The target is a PPPDE domain-containing protein from Mesangiospermae.

Target sequence: MAAQNGGGGGGTPVVLNVYDLTPMNNYLYWFGLGIFHSGIEVHGMEYGFGAHEFPASGVFEVEPKSCPGFVYRRSVRMGTTNMSRAEFRSFIENLAGKYNGNTYHLISKNCNHFTDDVCKNLTSKPIPGWVNRLARLG

Starting minibinder sequence: SKELMERRKAILLEALAKYKEQVKEFARRMAEEARREGREGEPNPFVEIQIQVYELVKAIVEAIVAAQ

Folding the sequences together gives this model.
């Protein structure tokens, strides 16, 4: 695969792809609630955080809008980043050390905490509050 | 109001029962797939997440229904 870095100044889109974790979201919204998964799309791939039993990274890479087992809901354009593909690879590898799969918790450390962390680092903006509202209320 | 809220509570309980069955079916399908692929007995993280999400949703629905 040939890596292409844009010339100086141009930004690469940063997109948050949001999924429903439960079909009950169709009813919970009546009460201002929803349970979502999100992934950060940059440089053509989507990055998320998931659970497993090992003290190793829970960060995973999938094709955009195609996270298995979750129902795609919508995308939110978060802005742009000047981080190249190579710089982003290095960034995500370093960040992954903070997101071991055995530390995943629906309330205290879920996929949306990871995407929020990534989004802040890439665009200086947090993800939209509604994406992780239930965890923030807990 | 009050009439709308009671209707929504009833719909919510019915939907929760249906959702429980969907999660059980998802778990069965994943276990069957694992058996066919020689991975029987391995934890499935998507099933584990879905079970945890179901339990959370159940707790929320029960709290909503109990509210007067």
């Amino acid at each position: 695969m040939a890596a292409q870095n844009g010339g100086g100044g141009g930004g690469t889109p940063v997109v948050l792809n949001v999924y429903d974790l439960t079909p009950m979201n169709n009813y919970l919204y009546w009460f201002g609630l929803g349970i979502f998964h999100s992934g950060i799309e940059v440089h053509g791939m989507e990055y998320g955080f998931g659970a497993h039993e090992f003290p190793a990274s829970g960060v995973f890479e999938v094709e955009p809008k195609s996270c298995p087992g979750f129902v795609y809901r919508r995308s939110v354009r978060m802005g742009t980043t000047n981080m190249s593909r190579a710089e982003f690879r290095s960034f995500i590898e370093n960040l992954a050390g903070k997101y071991n799969g055995n530390t995943y918790h629906l309330i205290s450390k879920n996929c949306n905490h990871f995407t929020d962390d990534v989004c802040k680092n890439l665009t200086s903006k947090p993800i939209p509050g509604w994406v992780n509202r239930l965890a923030r209320l807990g | 109001s009050k009439e709308l809220m009671e209707r929504r509570k009833a719909i919510l309980l019915e939907a929760l029962a249906k959702y429980k069955e969907q999660v059980k079916e998802f778990a069965r399908r994943m276990a069957e797939e694992a058996r066919r692929e020689g991975r029987e007995g391995e934890p499935n993280p998507f099933v584990e997440i879905q079970i945890q999400v179901y339990e959370l949703v159940k707790a929320i629905v029960e709290a909503i229904v109990a509210a007067q």

All structures described here, and every gain, loss or neutral effect, were computed rather than measured.

Changing the binder's glutamine 22 to aspartate left predicted affinity about the same. In helix 1, Gln22 had only grazed target Pro23, and the shorter aspartate made no lasting contact, so there was apparently little to lose. The starting design remained the parent.

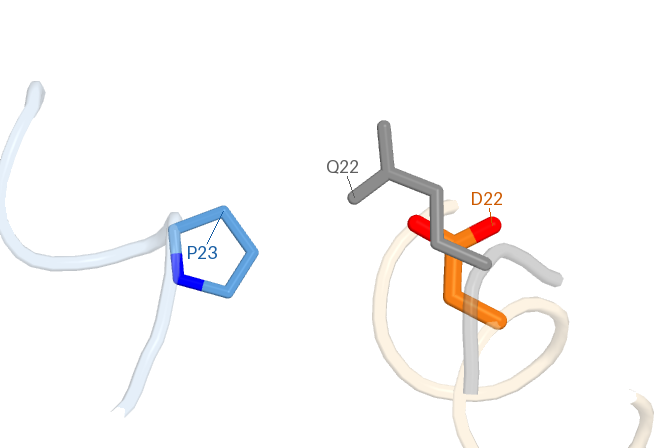
Glutamine 22 (gray) to aspartate (orange), with target Pro23 in blue. Dashes in these pictures mark polar contacts in a single prediction; the text goes by what most predictions agree on, which may be fewer bonds.

Alanine 15 to leucine, also in helix 1, gave a predicted loss. Both side chains lay against target Met24 and Tyr27. Binder Ile11 lost its contact with Tyr27, while binder Pro43, Pro45 and Glu48 picked up target His52, Gly50 and Ala51, respectively. The branched leucine may have shifted how the binder sat on the target.

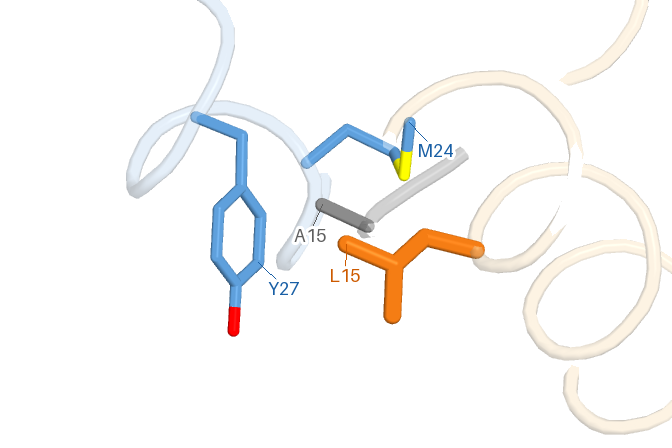
Alanine 15 to leucine, beside target Met24 and Tyr27.

With alanine 27 changed to valine, predicted affinity rose. Neither residue at this helix 1 position made a persistent contact with the target, so the contacts do not explain the gain. This variant became the parent.

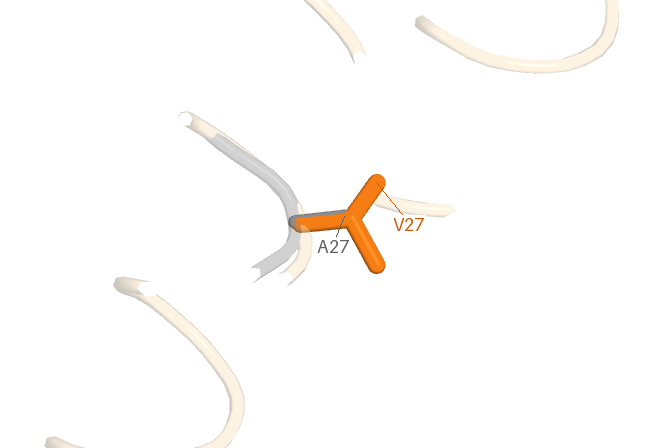
Alanine 27 to valine, with the old binder laid onto the new pose and no target residue near enough to draw.

Leucine 56 to tryptophan, in helix 2, weakened the modelled interaction. Leu56 had rested on target Leu106, and the indole also reached Ile35, Ile107 and Leu134. However, binder Val53 lost target Leu106, and binder Phe46 lost target Phe70. The large ring seems to have made its new contacts at the expense of existing packing.

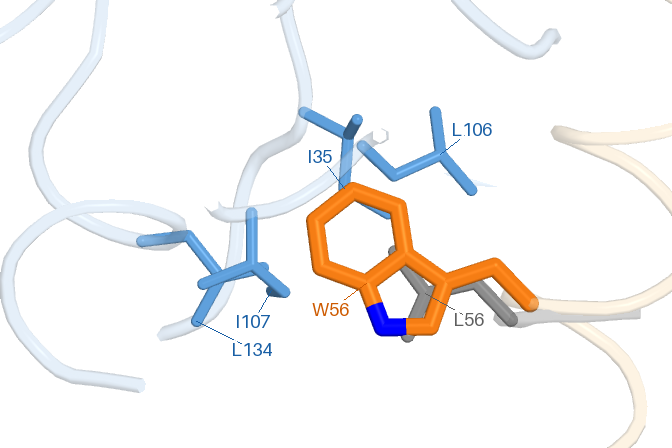
Leucine 56 to tryptophan, among target Ile35, Leu106, Ile107 and Leu134.

The predicted effect of changing alanine 15 to glutamate was positive. Glutamate kept the contacts with target Met24 and Tyr27, and binder Leu56 gained target Ile35 and Leu134. Since leucine had fared differently, added size alone was not the reason. An unbranched stem may fit against these residues while leaving the carboxylate in water. Glu15 joined Val27 in the parent.

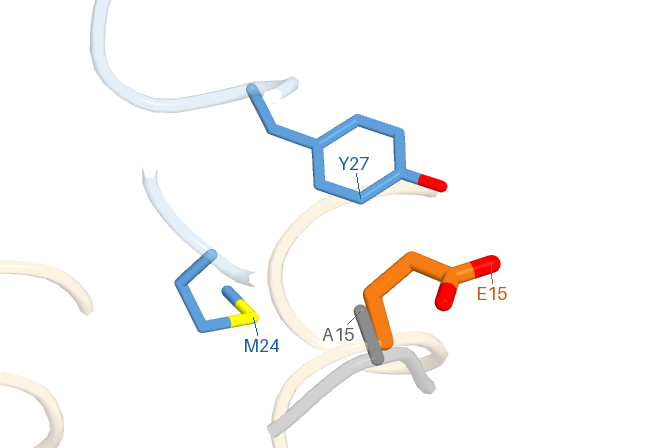
Alanine 15 to glutamate, beside target Met24 and Tyr27.

Changing methionine 5 to threonine lowered predicted affinity. Near the start of helix 1, Met5 had leaned on target Phe31, whereas threonine found no steady partner. It was probably too short to reach the aromatic ring.

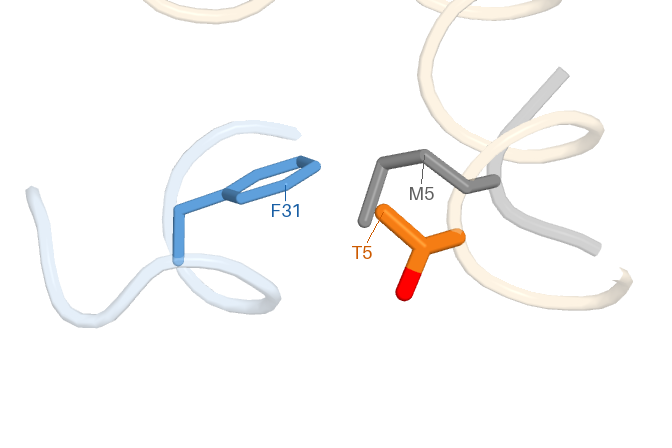
Methionine 5 to threonine, with target Phe31.

Glutamate 48 to glycine, in helix 2, produced a predicted gain. The position's own contact with target Ala51 nearly vanished, but binder Pro45 formed a backbone-to-backbone hydrogen bond with that residue. Binder Phe46 also gained target Val62, although binder Leu56 lost target Ile35. Removing the side chain may have let the two backbones approach more closely. Gly48 was carried forward.

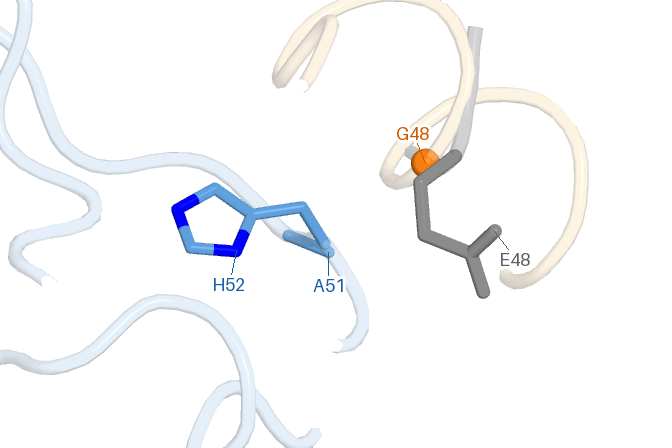
Glutamate 48 to glycine, near target Ala51 and His52.

The variant changing phenylalanine 26 to tyrosine was expected to be a weaker binder. From helix 1, Phe26 had covered target Pro68 and Gly69, while tyrosine kept only Gly69. Binder Leu56 regained target Ile35, but the added hydroxyl may have cost more by drawing the ring off the proline, a common partner for aromatic side chains.

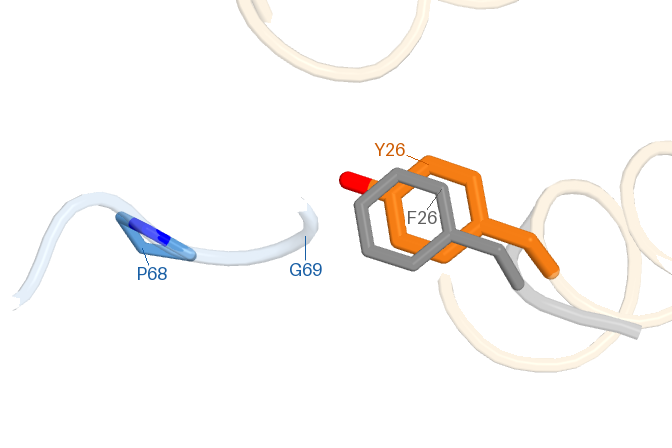
Phenylalanine 26 to tyrosine, beside target Pro68 and Gly69.

Isoleucine 49 to threonine, in helix 2, had an essentially neutral predicted effect. Ile49 had nestled among target Leu21, Gly50, Phe70 and Tyr104. Threonine retained only Phe70 and added a hydrogen bond to the backbone of target Ala51. Binder Pro45 lost its own bond to Ala51, and binder Ile60 lost target Leu134. The new polar contact may have offset these losses. The parent kept Ile49.

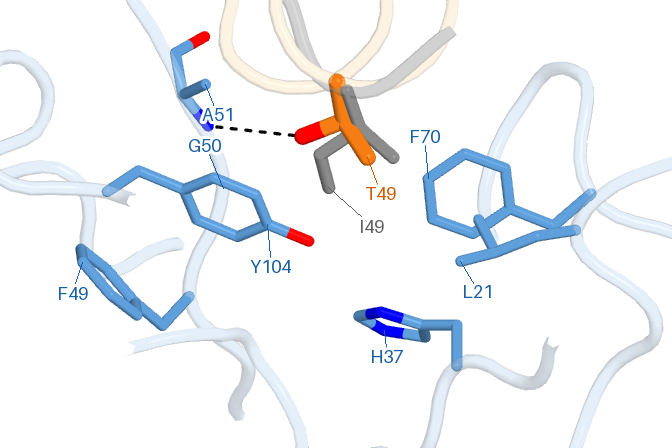
Isoleucine 49 to threonine, with target residues including Leu21, Gly50, Ala51, Phe70 and Tyr104.

When phenylalanine 46 was changed to tyrosine, predicted affinity fell. This helix 2 ring had occupied a nonpolar patch formed by target Phe60, Val62, Cys67, Pro68 and Phe70. Tyrosine gave up Phe70, and binder Ile60 parted from target Leu134. A hydroxyl is costly to remove from water, which probably made it a poor match for this patch.

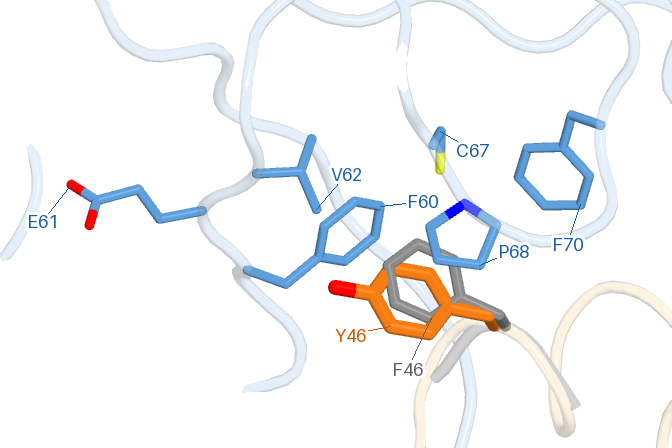
Phenylalanine 46 to tyrosine, among target Phe60, Glu61, Val62, Cys67, Pro68 and Phe70.

Asparagine 44 to histidine, in the loop between the helices, caused a large predicted loss. Asn44 had merely brushed target Ala51, and histidine made similarly faint contact with Ala51 and His52, while binder Leu56 gained target Ile35. These contacts do not account for the loss. Asparagine often caps a helix or shapes a turn, and may have done so here.

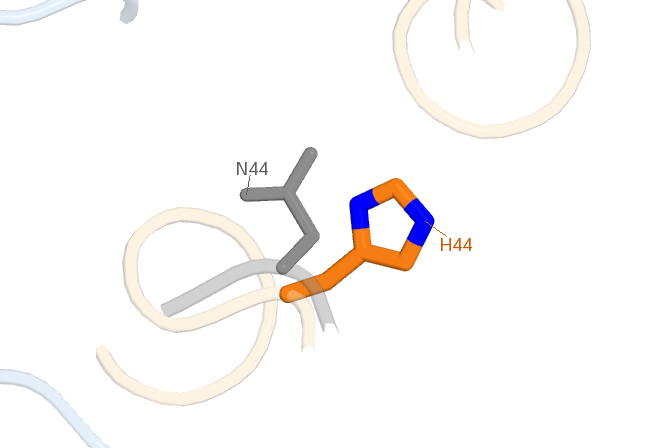
Asparagine 44 to histidine, with no target residue close enough to show.

Changing glutamine 50 to alanine left the modelled interaction about as strong as before. In helix 2, Gln50 had hydrogen-bonded to the backbones of target Leu21 and Gly69 and touched Phe70, and alanine kept none of this. Those bonds may only have repaid the cost of taking the amide out of water. Gln50 stayed in the parent.

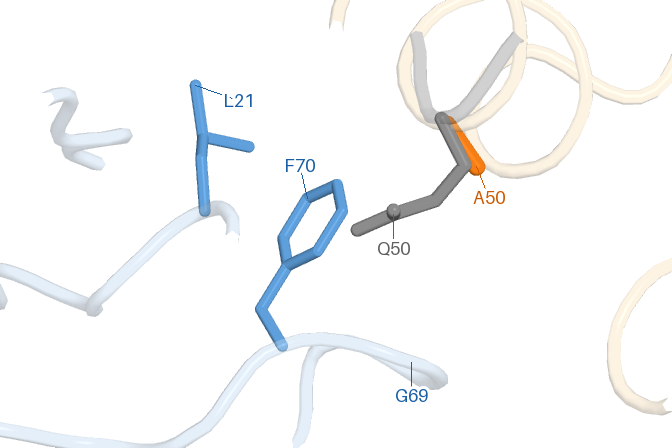
Glutamine 50 to alanine, with target Leu21, Gly69 and Phe70.

For asparagine 44 to threonine, the predicted effect was strongly negative. Like asparagine, threonine only skimmed target Ala51, and it also grazed His52. Nearby, binder Pro45 lost its backbone bond to Ala51, and binder Phe46 lost target Phe70. Together with the histidine variant, this suggested that asparagine's particular geometry helped position the start of helix 2.

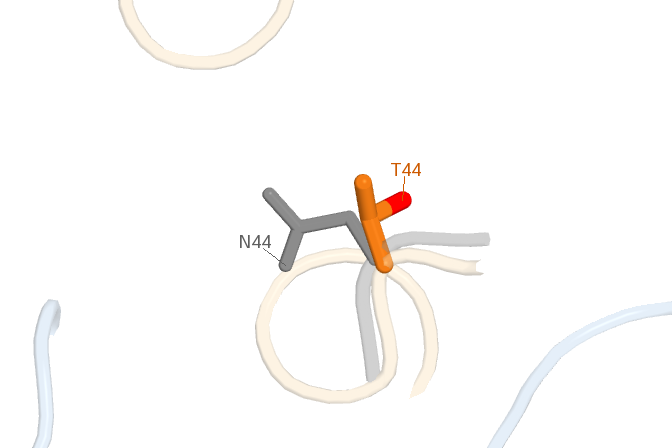
Asparagine 44 to threonine, with no target residue within drawing range.

Valine 57 to tryptophan, in helix 2, made the modelled interaction much weaker. Val57 had sat against target Thr22 and Met24, and tryptophan extended to Leu28, Leu33 and Ile35 as well. Meanwhile, binder Leu12, Phe46 and Ile60 lost target Tyr27, Phe70 and Leu134, respectively. Such scattered losses suggested that the indole acted as a wedge between the proteins.

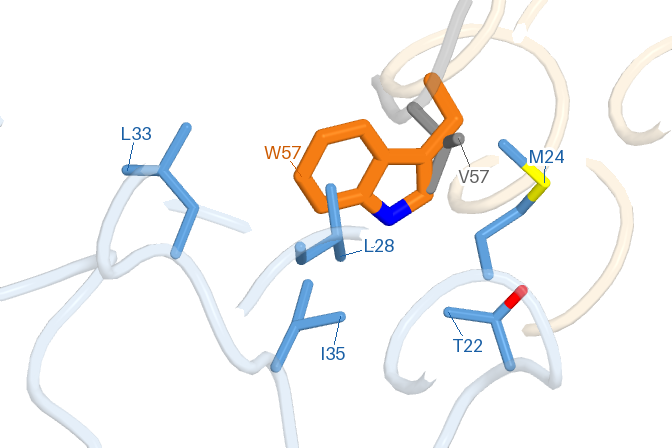
Valine 57 to tryptophan, among target Thr22, Met24, Leu28, Leu33 and Ile35.

Arginine 8 to leucine, in helix 1, brought a predicted loss. Either residue touched target Trp30, but with leucine present, binder Ile11 lost Trp30, and binder Met5 and Leu12 lost target Phe31. Arginine's long chain and flat, charged tip suit an indole face and may have kept this end of the helix seated.

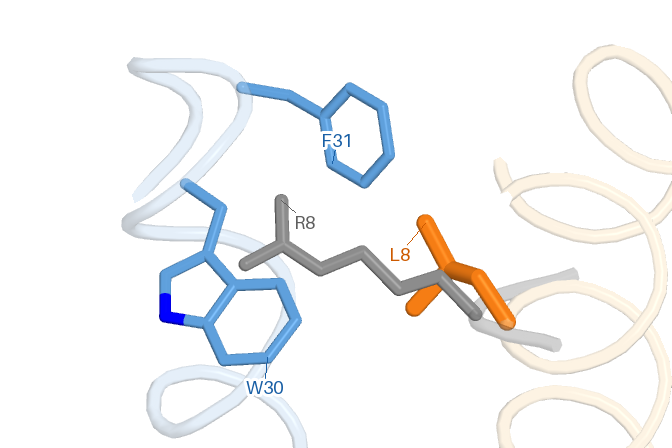
Arginine 8 to leucine, beside target Trp30 and Phe31.

Changing proline 43 to glutamine reduced predicted affinity. Both loop residues met target His52 and Phe54, so the contacts leave the result unexplained. Proline's rigid ring may have steadied the loop in a way that flexible glutamine could not.

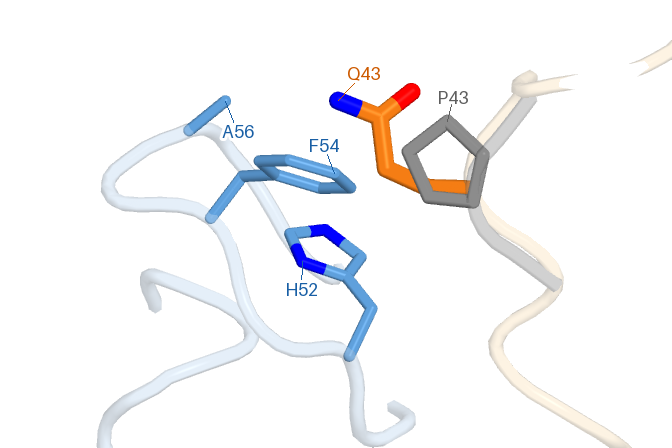
Proline 43 to glutamine, near target His52, Phe54 and Ala56.

The best design overall combined alanine 27 to valine, alanine 15 to glutamate and glutamate 48 to glycine. It was expected to be a much stronger binder than the starting design, and its interface was predicted with confidence.

Final sequence: SKELMERRKAILLEELAKYKEQVKEFVRRMAEEARREGREGEPNPFVGIQIQVYELVKAIVEAIVAAQ

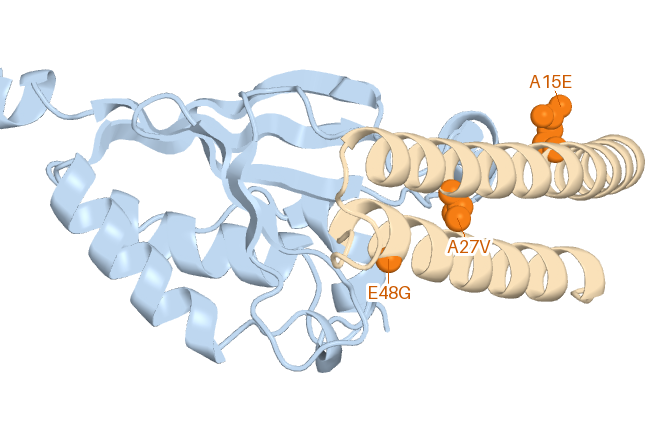
The final complex, with the target in pale blue, the binder in pale orange and the side chains that differ from the start as orange spheres.

Against this target, the predictions favored a largely nonpolar binder face with closely fitted side chains. On helix 1, that meant a long Met5 and Arg8, alongside Ile11 and Leu12, to meet target Tyr27, Trp30 and Phe31. Glutamate was preferred to alanine or leucine at binder position 15, and valine to alanine at 27. Binder Tyr19, which was never varied, hydrogen-bonded to target Thr22. Around target Pro68, phenylalanine was preferred at binder positions 26 and 46. Near target Ala51 and His52, the predictions favored a binder with a rigid Pro43, asparagine at 44 and no side chain at 48, while positions 49 and 50 each tolerated a smaller residue. Moderate aliphatic side chains suited binder positions 56 and 57.

The changes to avoid, as predicted, were hydroxyls on binder Phe26 and Phe46, shorter side chains at positions 5 and 8, tryptophan at 56 and, above all, tryptophan at 57 or replacement of Asn44.